# Nanobody substitutions against a DUF6908 domain-containing protein

Target, a DUF6908 domain-containing protein from Alphaproteobacteria: MLYETIYRKLDRLGAIAAIQSGKDYDKSHIGEPFMDLNMDVLERRADTIVIALSHYFQQNGDLCADPDMEIRIYPERAMAEALTFQQAIPPLYREVYPAPGKVVPELKRELNDFLNLWLNNCLRQGHRFTEAA

Starting nanobody: QVQLQESGGGLVQPGGSLRLSCTASESLSNIDRIGWYRQISGKERELVARIKFRVDVTDYSDSVKGRFTITRDNTKNTVYLQMNSLKRGDTAVYYCNARVFTSSGVQHIWGQGTQVTVSS

Computed backbone of the complex, before any changes:
Amino acid sequence: MLYETIYRKLDRLGAIAAIQSGKDYDKSHIGEPFMDLNMDVLERRADTIVIALSHYFQQNGDLCADPDMEIRIYPERAMAEALTFQQAIPPLYREVYPAPGKVVPELKRELNDFLNLWLNNCLRQGHRFTEAA
Amino acid sequence: QVQLQESGGGLVQPGGSLRLSCTASESLSNIDRIGWYRQISGKERELVARIKFRVDVTDYSDSVKGRFTITRDNTKNTVYLQMNSLKRGDTAVYYCNARVFTSSGVQHIWGQGTQVTVSS
């Protein structure tokens, strides 16, 4: 299933181990031509964790998202899902859940498909977060 | 380097109000987002409210929706947290956090924290 596949890719990336070790931020650096992959832990609850996963590039001295996605992780169910998508050029912002009790179903499919592909690309490029010591 | 200074904490009775301030040493336009977090004694730090400046979006935790409001004043480089209808369970150290992107990557800057105590 898609959401379990997303979770397994986050696990292969080392994101799950980094989160469980208590890190609130980690970065994977491979070097040019590949952008760094950044992970920020945004929220920790008993049954879910929310992170931001991002690439940024520099344009005219400004760092620009390409992309920045918020992801909800369900550790007990071994599932993860896309919540938001943000990019700088062209400017774009999308929310799967724009209000309490509301979902944009076509966007949910699109952003989770994109997240799955993006994670595969990160893994193929050799991205890996640092595991806990 | 961005620095954050919180103020406005204190002792208040249940049902009362407080306004917290978080002032950045740089323009808010150079910051990706600012959030208020709190640490209730014996618990992990949790998000309370945040502003994502690039998309002008605010978010709130479920526990504070309808009671707390996050706003900004760009001319003072300040983000405010208006806390109304305070409950004993809101007692915590409140921290301001900025997510900043630099040439060397993502940085999270934390303020020193301000104590909010709701007690009769």

The site lies on the target's strands, where acidic D40, D68 and E70 are accompanied by Y25, Y56, L63 and Y93, which offer surfaces for packing. All three CDR loops of the starting nanobody, the initial working design, reach this face. Residues are numbered sequentially along each chain, not by an antibody scheme.

Every structure here is predicted, and every outcome comes from scoring a modelled interface rather than from measurement.

## 1. Position 99

Substituting R to Y at position 99, in CDR3, is computed to be strongly unfavorable. The arginine lies against target D40 and forms salt bridges with D40 and D68, whereas the tyrosine variant cannot be placed reliably. Losing the positive charge at these carboxylates is the likely cause.

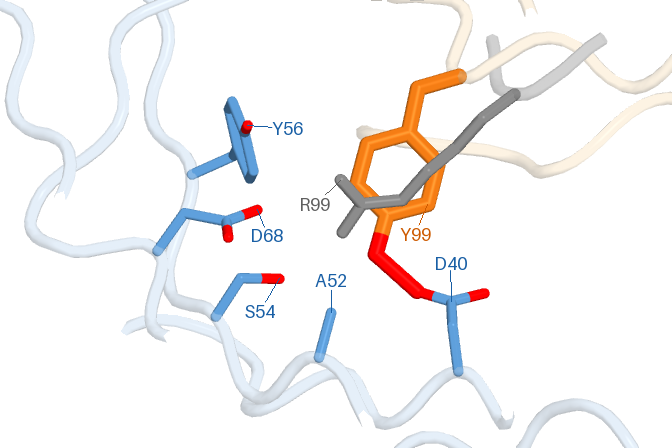
R to Y at position 99, with the old side chain in gray, the new one in orange, and target residues including D40, Y56 and D68 in blue. Throughout, dashed lines are the polar contacts of just the one model drawn; some don't hold up in repeat predictions, and the text doesn't count them.

## 2. Positions 32, 52 and 99

This round combines D to E at position 32 (CDR1), K to N at position 52 (CDR2) and R to M at position 99, and is far inferior by the score. No dependable pose emerges. Glutamate keeps the negative charge that D32 holds near target D68, while neutral side chains cannot reproduce the salt bridges of K52 to target E70 or R99 to target D40 and D68. The individual costs are not separable.

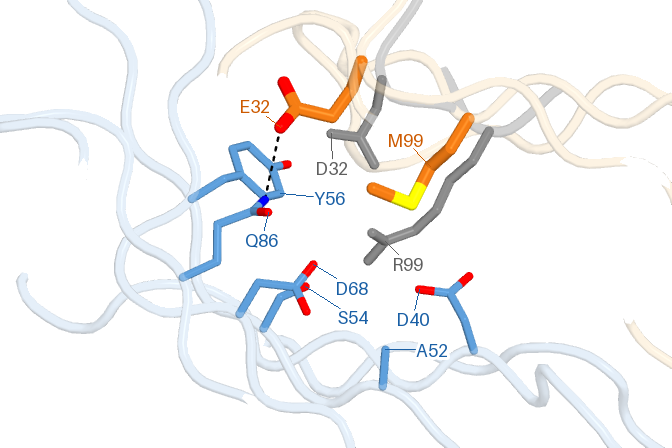
R to M at position 99 and D to E at position 32, with target D40, D68 and Q86.

## 3. Positions 50, 99 and 105

Together, R to K at position 50 (CDR2), R to N at position 99 and G to A at position 105 (CDR3) are computed to be highly unfavorable. Beforehand, R50 pairs with target E70 and G105 grazes target K27; afterward, the binder's placement is uncertain. Lysine preserves its position's charge and asparagine does not, which casts suspicion on position 99 without isolating it.

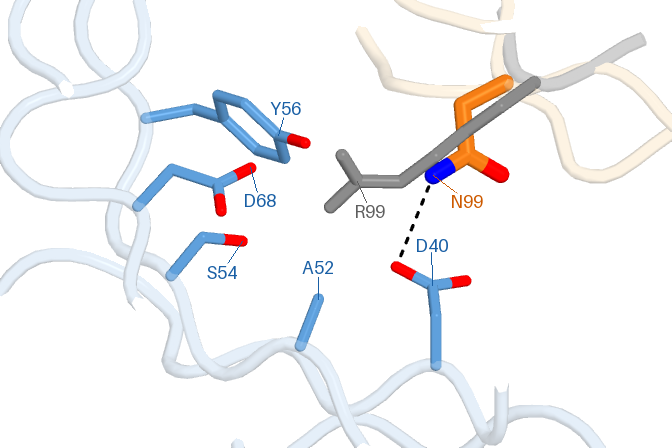
R to N at position 99, with target D40, Y56 and D68.

## 4. Position 106

With V to Y at position 106, in CDR3, the variant is inferior by the score. Valine rests against target Y25 and N38. The much larger tyrosine may not fit there, although the new pose is too uncertain to show a clash.

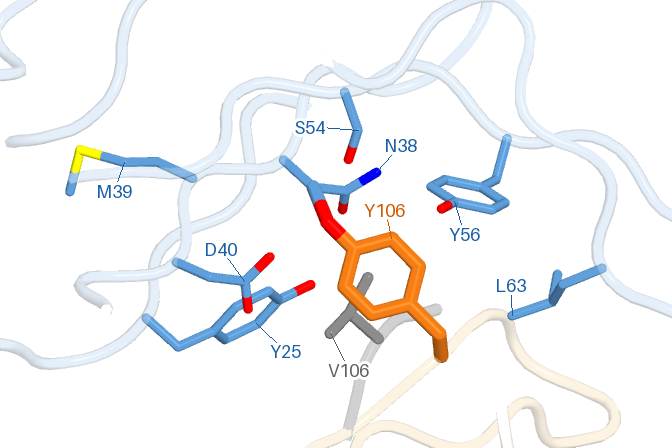
V to Y at position 106, with target Y25, N38 and D40.

## 5. Positions 54, 99 and 106

Changing R to G at position 54 (CDR2), R to F at position 99 and V to S at position 106 gives a design far inferior by the score. It has no well-defined pose. The substitutions remove the side chain that hydrogen bonds to the backbone of target L63, the charge facing D40 and D68, and nonpolar bulk against Y25 and N38. Each loss could contribute.

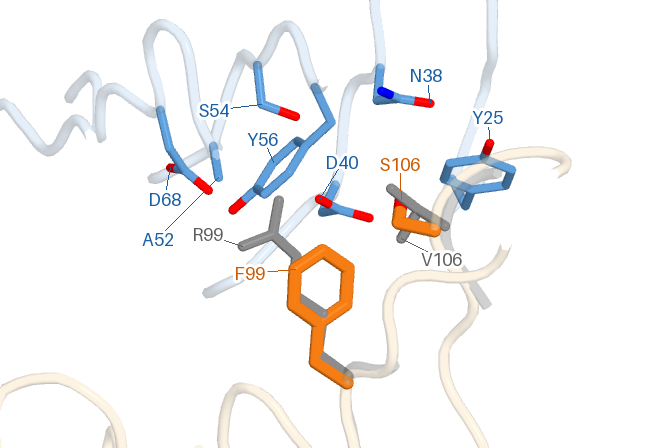
R to F at position 99 and V to S at position 106, laid onto the earlier design's pose, with target Y25, N38, D40 and D68.

## 6. Position 104

Substituting S to K at position 104, in CDR3, leaves the score essentially unchanged. The serine's backbone hydrogen bonds to target K27, which the lysine only brushes. The longer, charged side chain appears to add nothing useful, and the working design keeps serine.

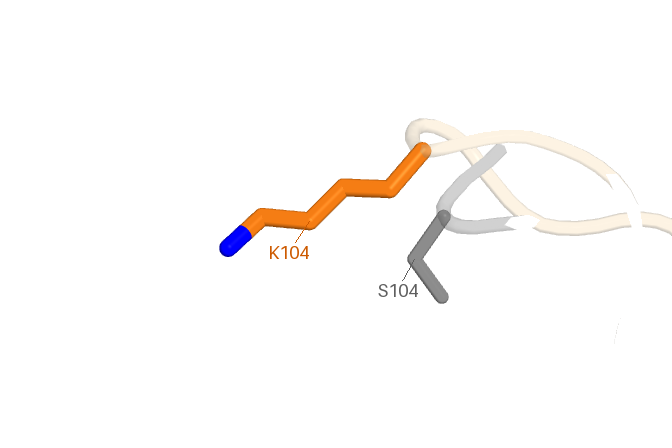
S to K at position 104, with no target residue near enough to be drawn.

## 7. Positions 55, 104 and 108

The combination of V to T at position 55 (CDR2), S to D at position 104 and H to K at position 108 (CDR3) is computed to be unfavorable. In the working design, V55 sits against target Q86 and Y93, S104 bonds to target K27, and H108 both touches and hydrogen bonds to target D40. The variant's uncertain pose leaves it unclear which disturbance matters.

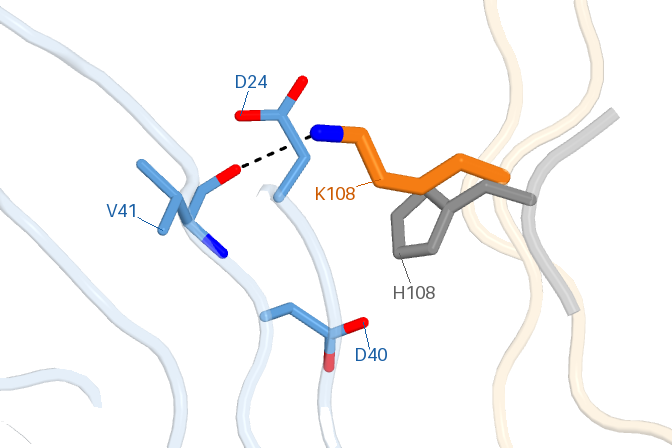
H to K at position 108, with target D24, D40 and V41.

## 8. Position 99

On its own, R to T at position 99 is far inferior by the score. Short, neutral threonine cannot replace the salt bridges to target D40 and D68, and no reliable complex is predicted. Since a small polar residue fares as badly as tyrosine, arginine's charge and reach probably matter more than bulk.

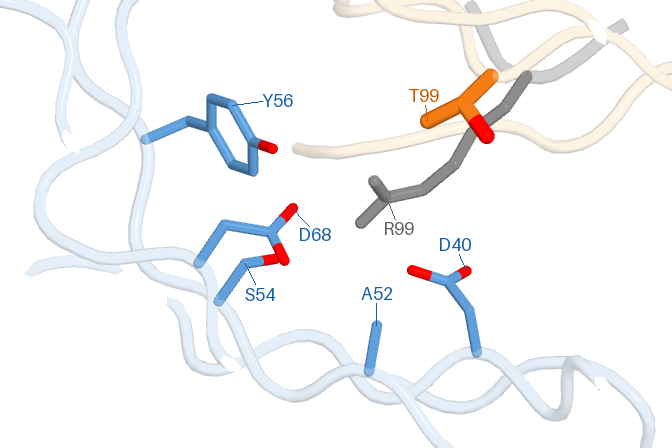
R to T at position 99, with target D40, Y56 and D68.

## 9. Position 54

The substitution R to Y at position 54 is computed to be unfavorable. Arginine donates a hydrogen bond to the backbone of target L63, and a rigid ring may be unable to present a donor in the same place. The variant's contacts cannot be assigned with confidence, and the starting sequence remains the working design.

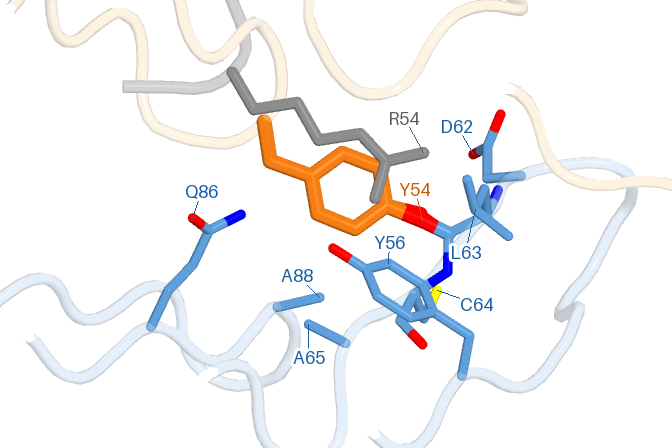
R to Y at position 54, with target L63, C64 and Q86.

## 10. Position 104

With S to G at position 104, the nanobody is far superior by the score and becomes the working design. The backbone at this position now hydrogen bonds to target Y25 as well as K27. New packing also appears elsewhere: binder K52 against target Y93, framework D62 against target P100, and binder V106 against target D40.

Glycine permits backbone angles that are difficult for serine or lysine, so it may let CDR3 settle more closely and adjust how the whole nanobody sits.

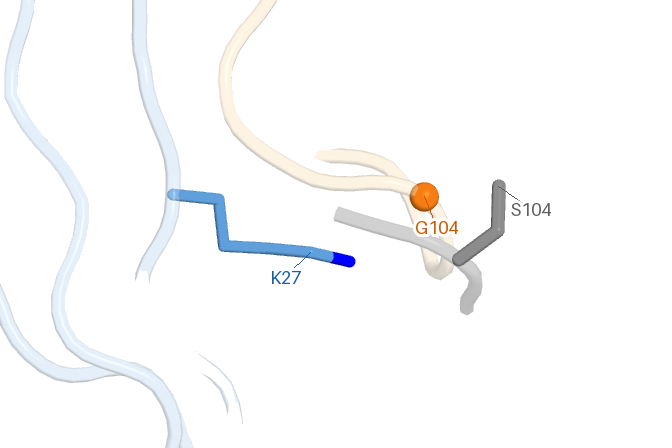
S to G at position 104, with target K27.

## 11. Position 59

Changing D to T at position 59, in CDR2, is about neutral by the score and is not carried forward. Aspartate lies near the like-charged target E95, while threonine has no consistent partner. The salt bridge from binder R50 to target E70 also disappears, perhaps offsetting any relief from repulsion.

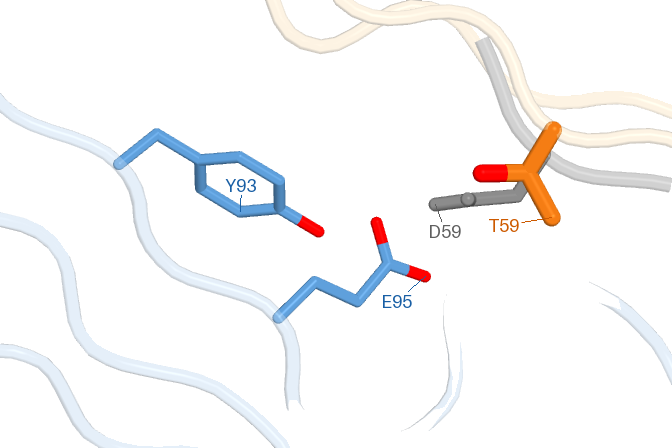
D to T at position 59, with target Y93 and E95.

## 12. Position 108

The change of H to F at position 108 is computed to be strongly unfavorable. Histidine contacts target D40 through both packing and a hydrogen bond. Phenylalanine keeps a ring but has no side-chain donor, and the pose becomes unreliable, suggesting that this carboxylate needs a polar neighbor.

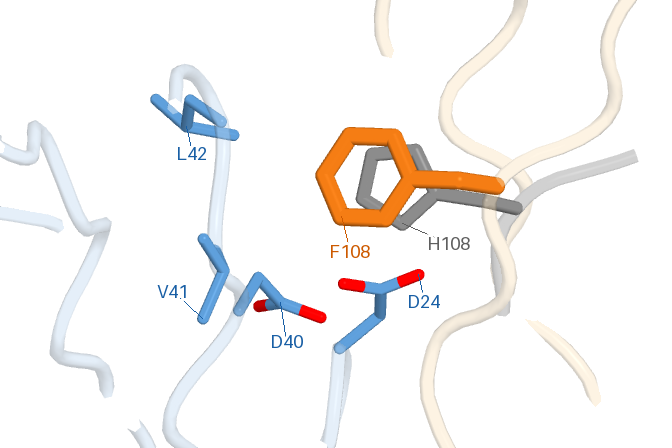
H to F at position 108, with target D24, D40, V41 and L42.

## 13. Positions 55, 101 and 103

This round joins V to H at position 55 with the CDR3 substitutions F to L at position 101 and S to I at position 103. The result is superior by the score and becomes the working design.

H55 retains packing against target Q86 and Y93 and extends it to P91 and L92. L101 keeps phenylalanine's contacts with target Y56 and L63 but not A65. Position 103 stays peripheral, skimming target Q58 and L63 instead of K27 and L63. Binder R50 loses its salt bridge to target E70. This round alone cannot assign the gain to any one substitution.

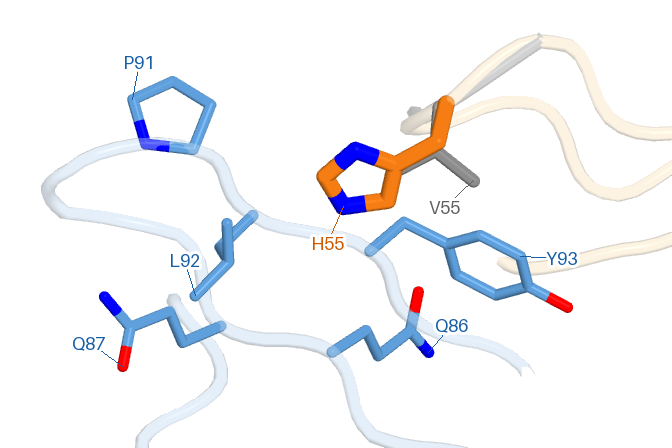
V to H at position 55, with target Q86, P91, L92 and Y93.

## 14. Position 55

Reverting H to V at position 55 is computed to be favorable, and the working design adopts it. Valine gives up target P91 and L92 but keeps Q86 and Y93. Binder R50 regains target E70, framework Y37 hydrogen bonds to the backbone of target L42, and the backbone of framework L47 bonds to target E43. Meanwhile, binder D32 loses a hydrogen bond to target Q86, and R99 loses its packing against target D40 while keeping the salt bridge.

The smaller residue may allow better overall seating. The reversal also implies that the previous gain comes from L101, I103 or both.

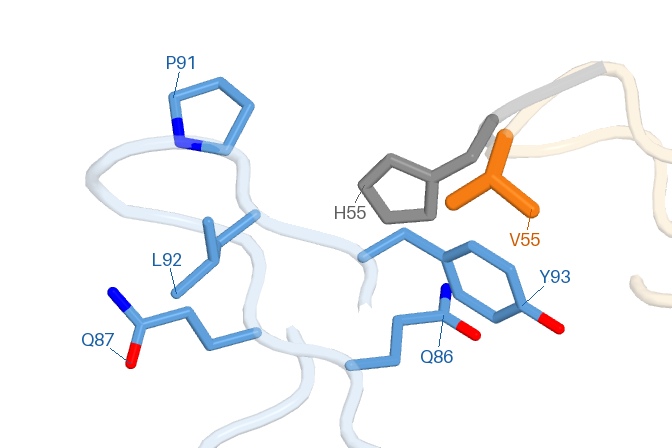
H to V at position 55, with target Q86, P91, L92 and Y93.

## 15. Positions 99, 102 and 106

Within CDR3, R to V at position 99, T to I at position 102 and V to I at position 106 are jointly far inferior by the score. T102 has only glancing contact with target L63, while V106 fits against target Y25, N38 and D40. The variant lacks a trustworthy pose. Losing the R99 salt bridges could suffice to explain this, so neither isoleucine can be judged separately.

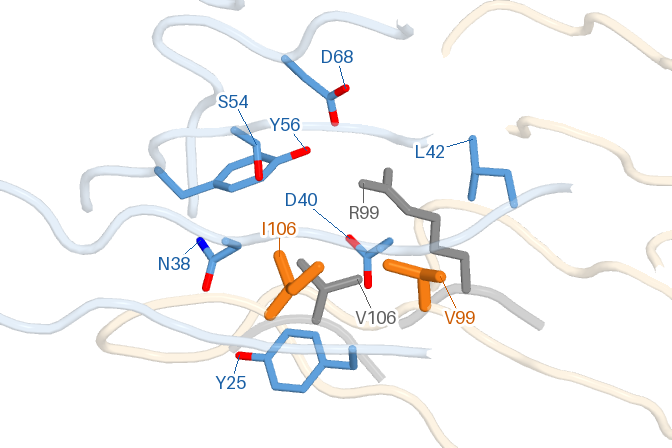
V to I at position 106 and R to V at position 99, with target Y25, N38, D40 and D68.

## 16. Position 54

Substituting R to F at position 54 makes the design inferior by the score. The hydrogen bond to the backbone of target L63 gives way to faint contact with Q86, and binder Y37 loses its bond to target L42. As with tyrosine, a ring seems a poor replacement for a long, flexible donor.

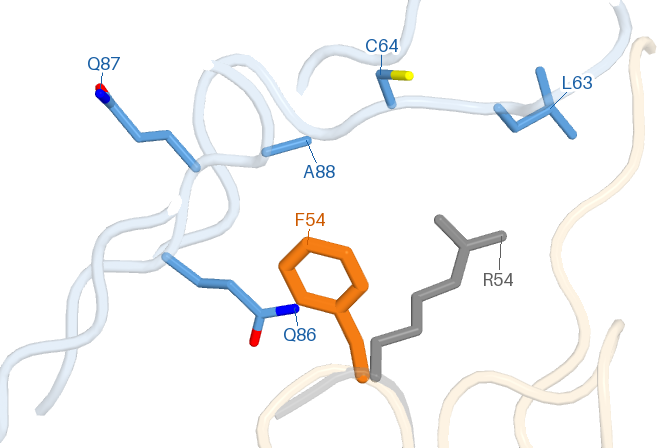
R to F at position 54, with target L63, C64 and Q86.

## 17. Positions 52, 99 and 104

Combining K to L at position 52, R to E at position 99 and G to F at position 104 is computed to be highly unfavorable. No convincing pose remains. Leucine cannot make lysine's polar bonds to target E70 and Y93, glutamate would be expected to repel D40 and D68, and phenylalanine may constrain the backbone that bonds to K27. All are plausible contributors.

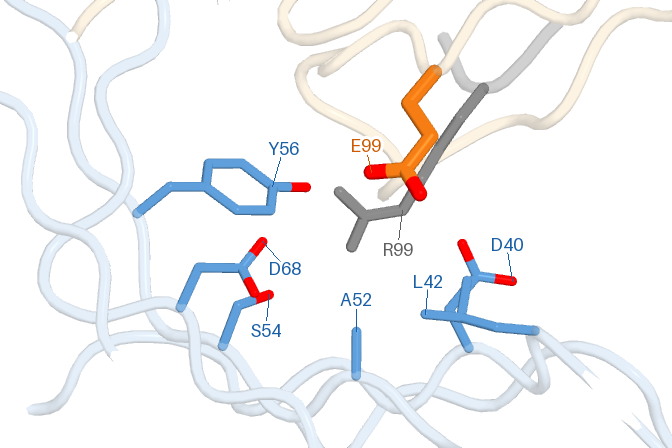
R to E at position 99, with target D40, Y56 and D68.

## 18. Positions 33, 103 and 105

A variant with R to S at position 33 (CDR1), I to F at position 103 and G to P at position 105 is far inferior by the score. Marginal contacts become firmer: F103 lies against target Q58 and L63 and bonds through its backbone to K27, while P105 rests on target Y25. However, S33 offers nothing in place of arginine's salt bridges to target D68 and E70. Binder R54 also loses its bond to target L63, and V106 its packing against Y25. The added packing apparently cannot offset these losses, though no substitution is isolated.

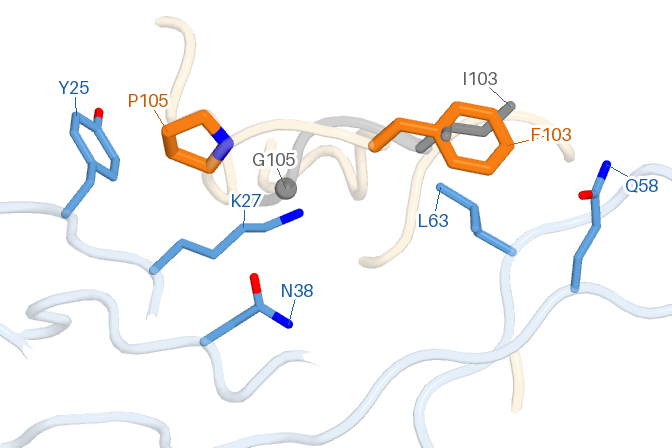
I to F at position 103 and G to P at position 105, with target Y25, K27, Q58 and L63.

## The resulting design and the target's preferences

The best design is that of round 14, which is far superior to the start by the score and has a confidently predicted interface. It carries F to L at position 101, S to I at position 103 and S to G at position 104.

Final nanobody: QVQLQESGGGLVQPGGSLRLSCTASESLSNIDRIGWYRQISGKERELVARIKFRVDVTDYSDSVKGRFTITRDNTKNTVYLQMNSLKRGDTAVYYCNARVLTIGGVQHIWGQGTQVTVSS

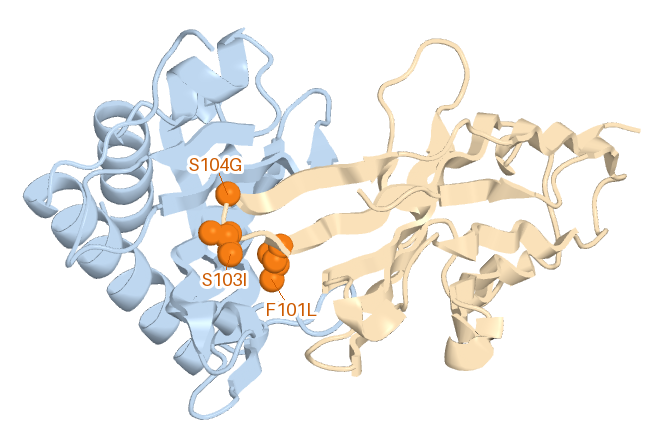
The whole final complex, with the target in pale blue, the binder in pale orange, and side chains that differ from the start as orange spheres.

The predictions favor positive charge facing the target's acidic residues. Binder R99, paired with target D40 and D68, has the strongest support: every variant lacking it is far inferior. R33 bridges to target D68 and E70, and R50 and K52 to E70, although these are replaced only in combinations and the R50 bridge can lapse without a net penalty. Hydrogen-bond donors are also favored, with H108 at target D40 and R54 at the backbone of target L63.

Around this polar center, the predictions favor modest nonpolar side chains: V55 against target Q86 and Y93, V106 against Y25, N38 and D40, and L101 against Y56, the last supported only together with I103. Glycine at position 104 gives the clearest gain, probably through backbone freedom. The changes to avoid are removing the charge at 99, phenylalanine at 108, aromatic rings at 54, tyrosine at 106 and histidine at 55, where extra local contact comes with a poorer predicted interface.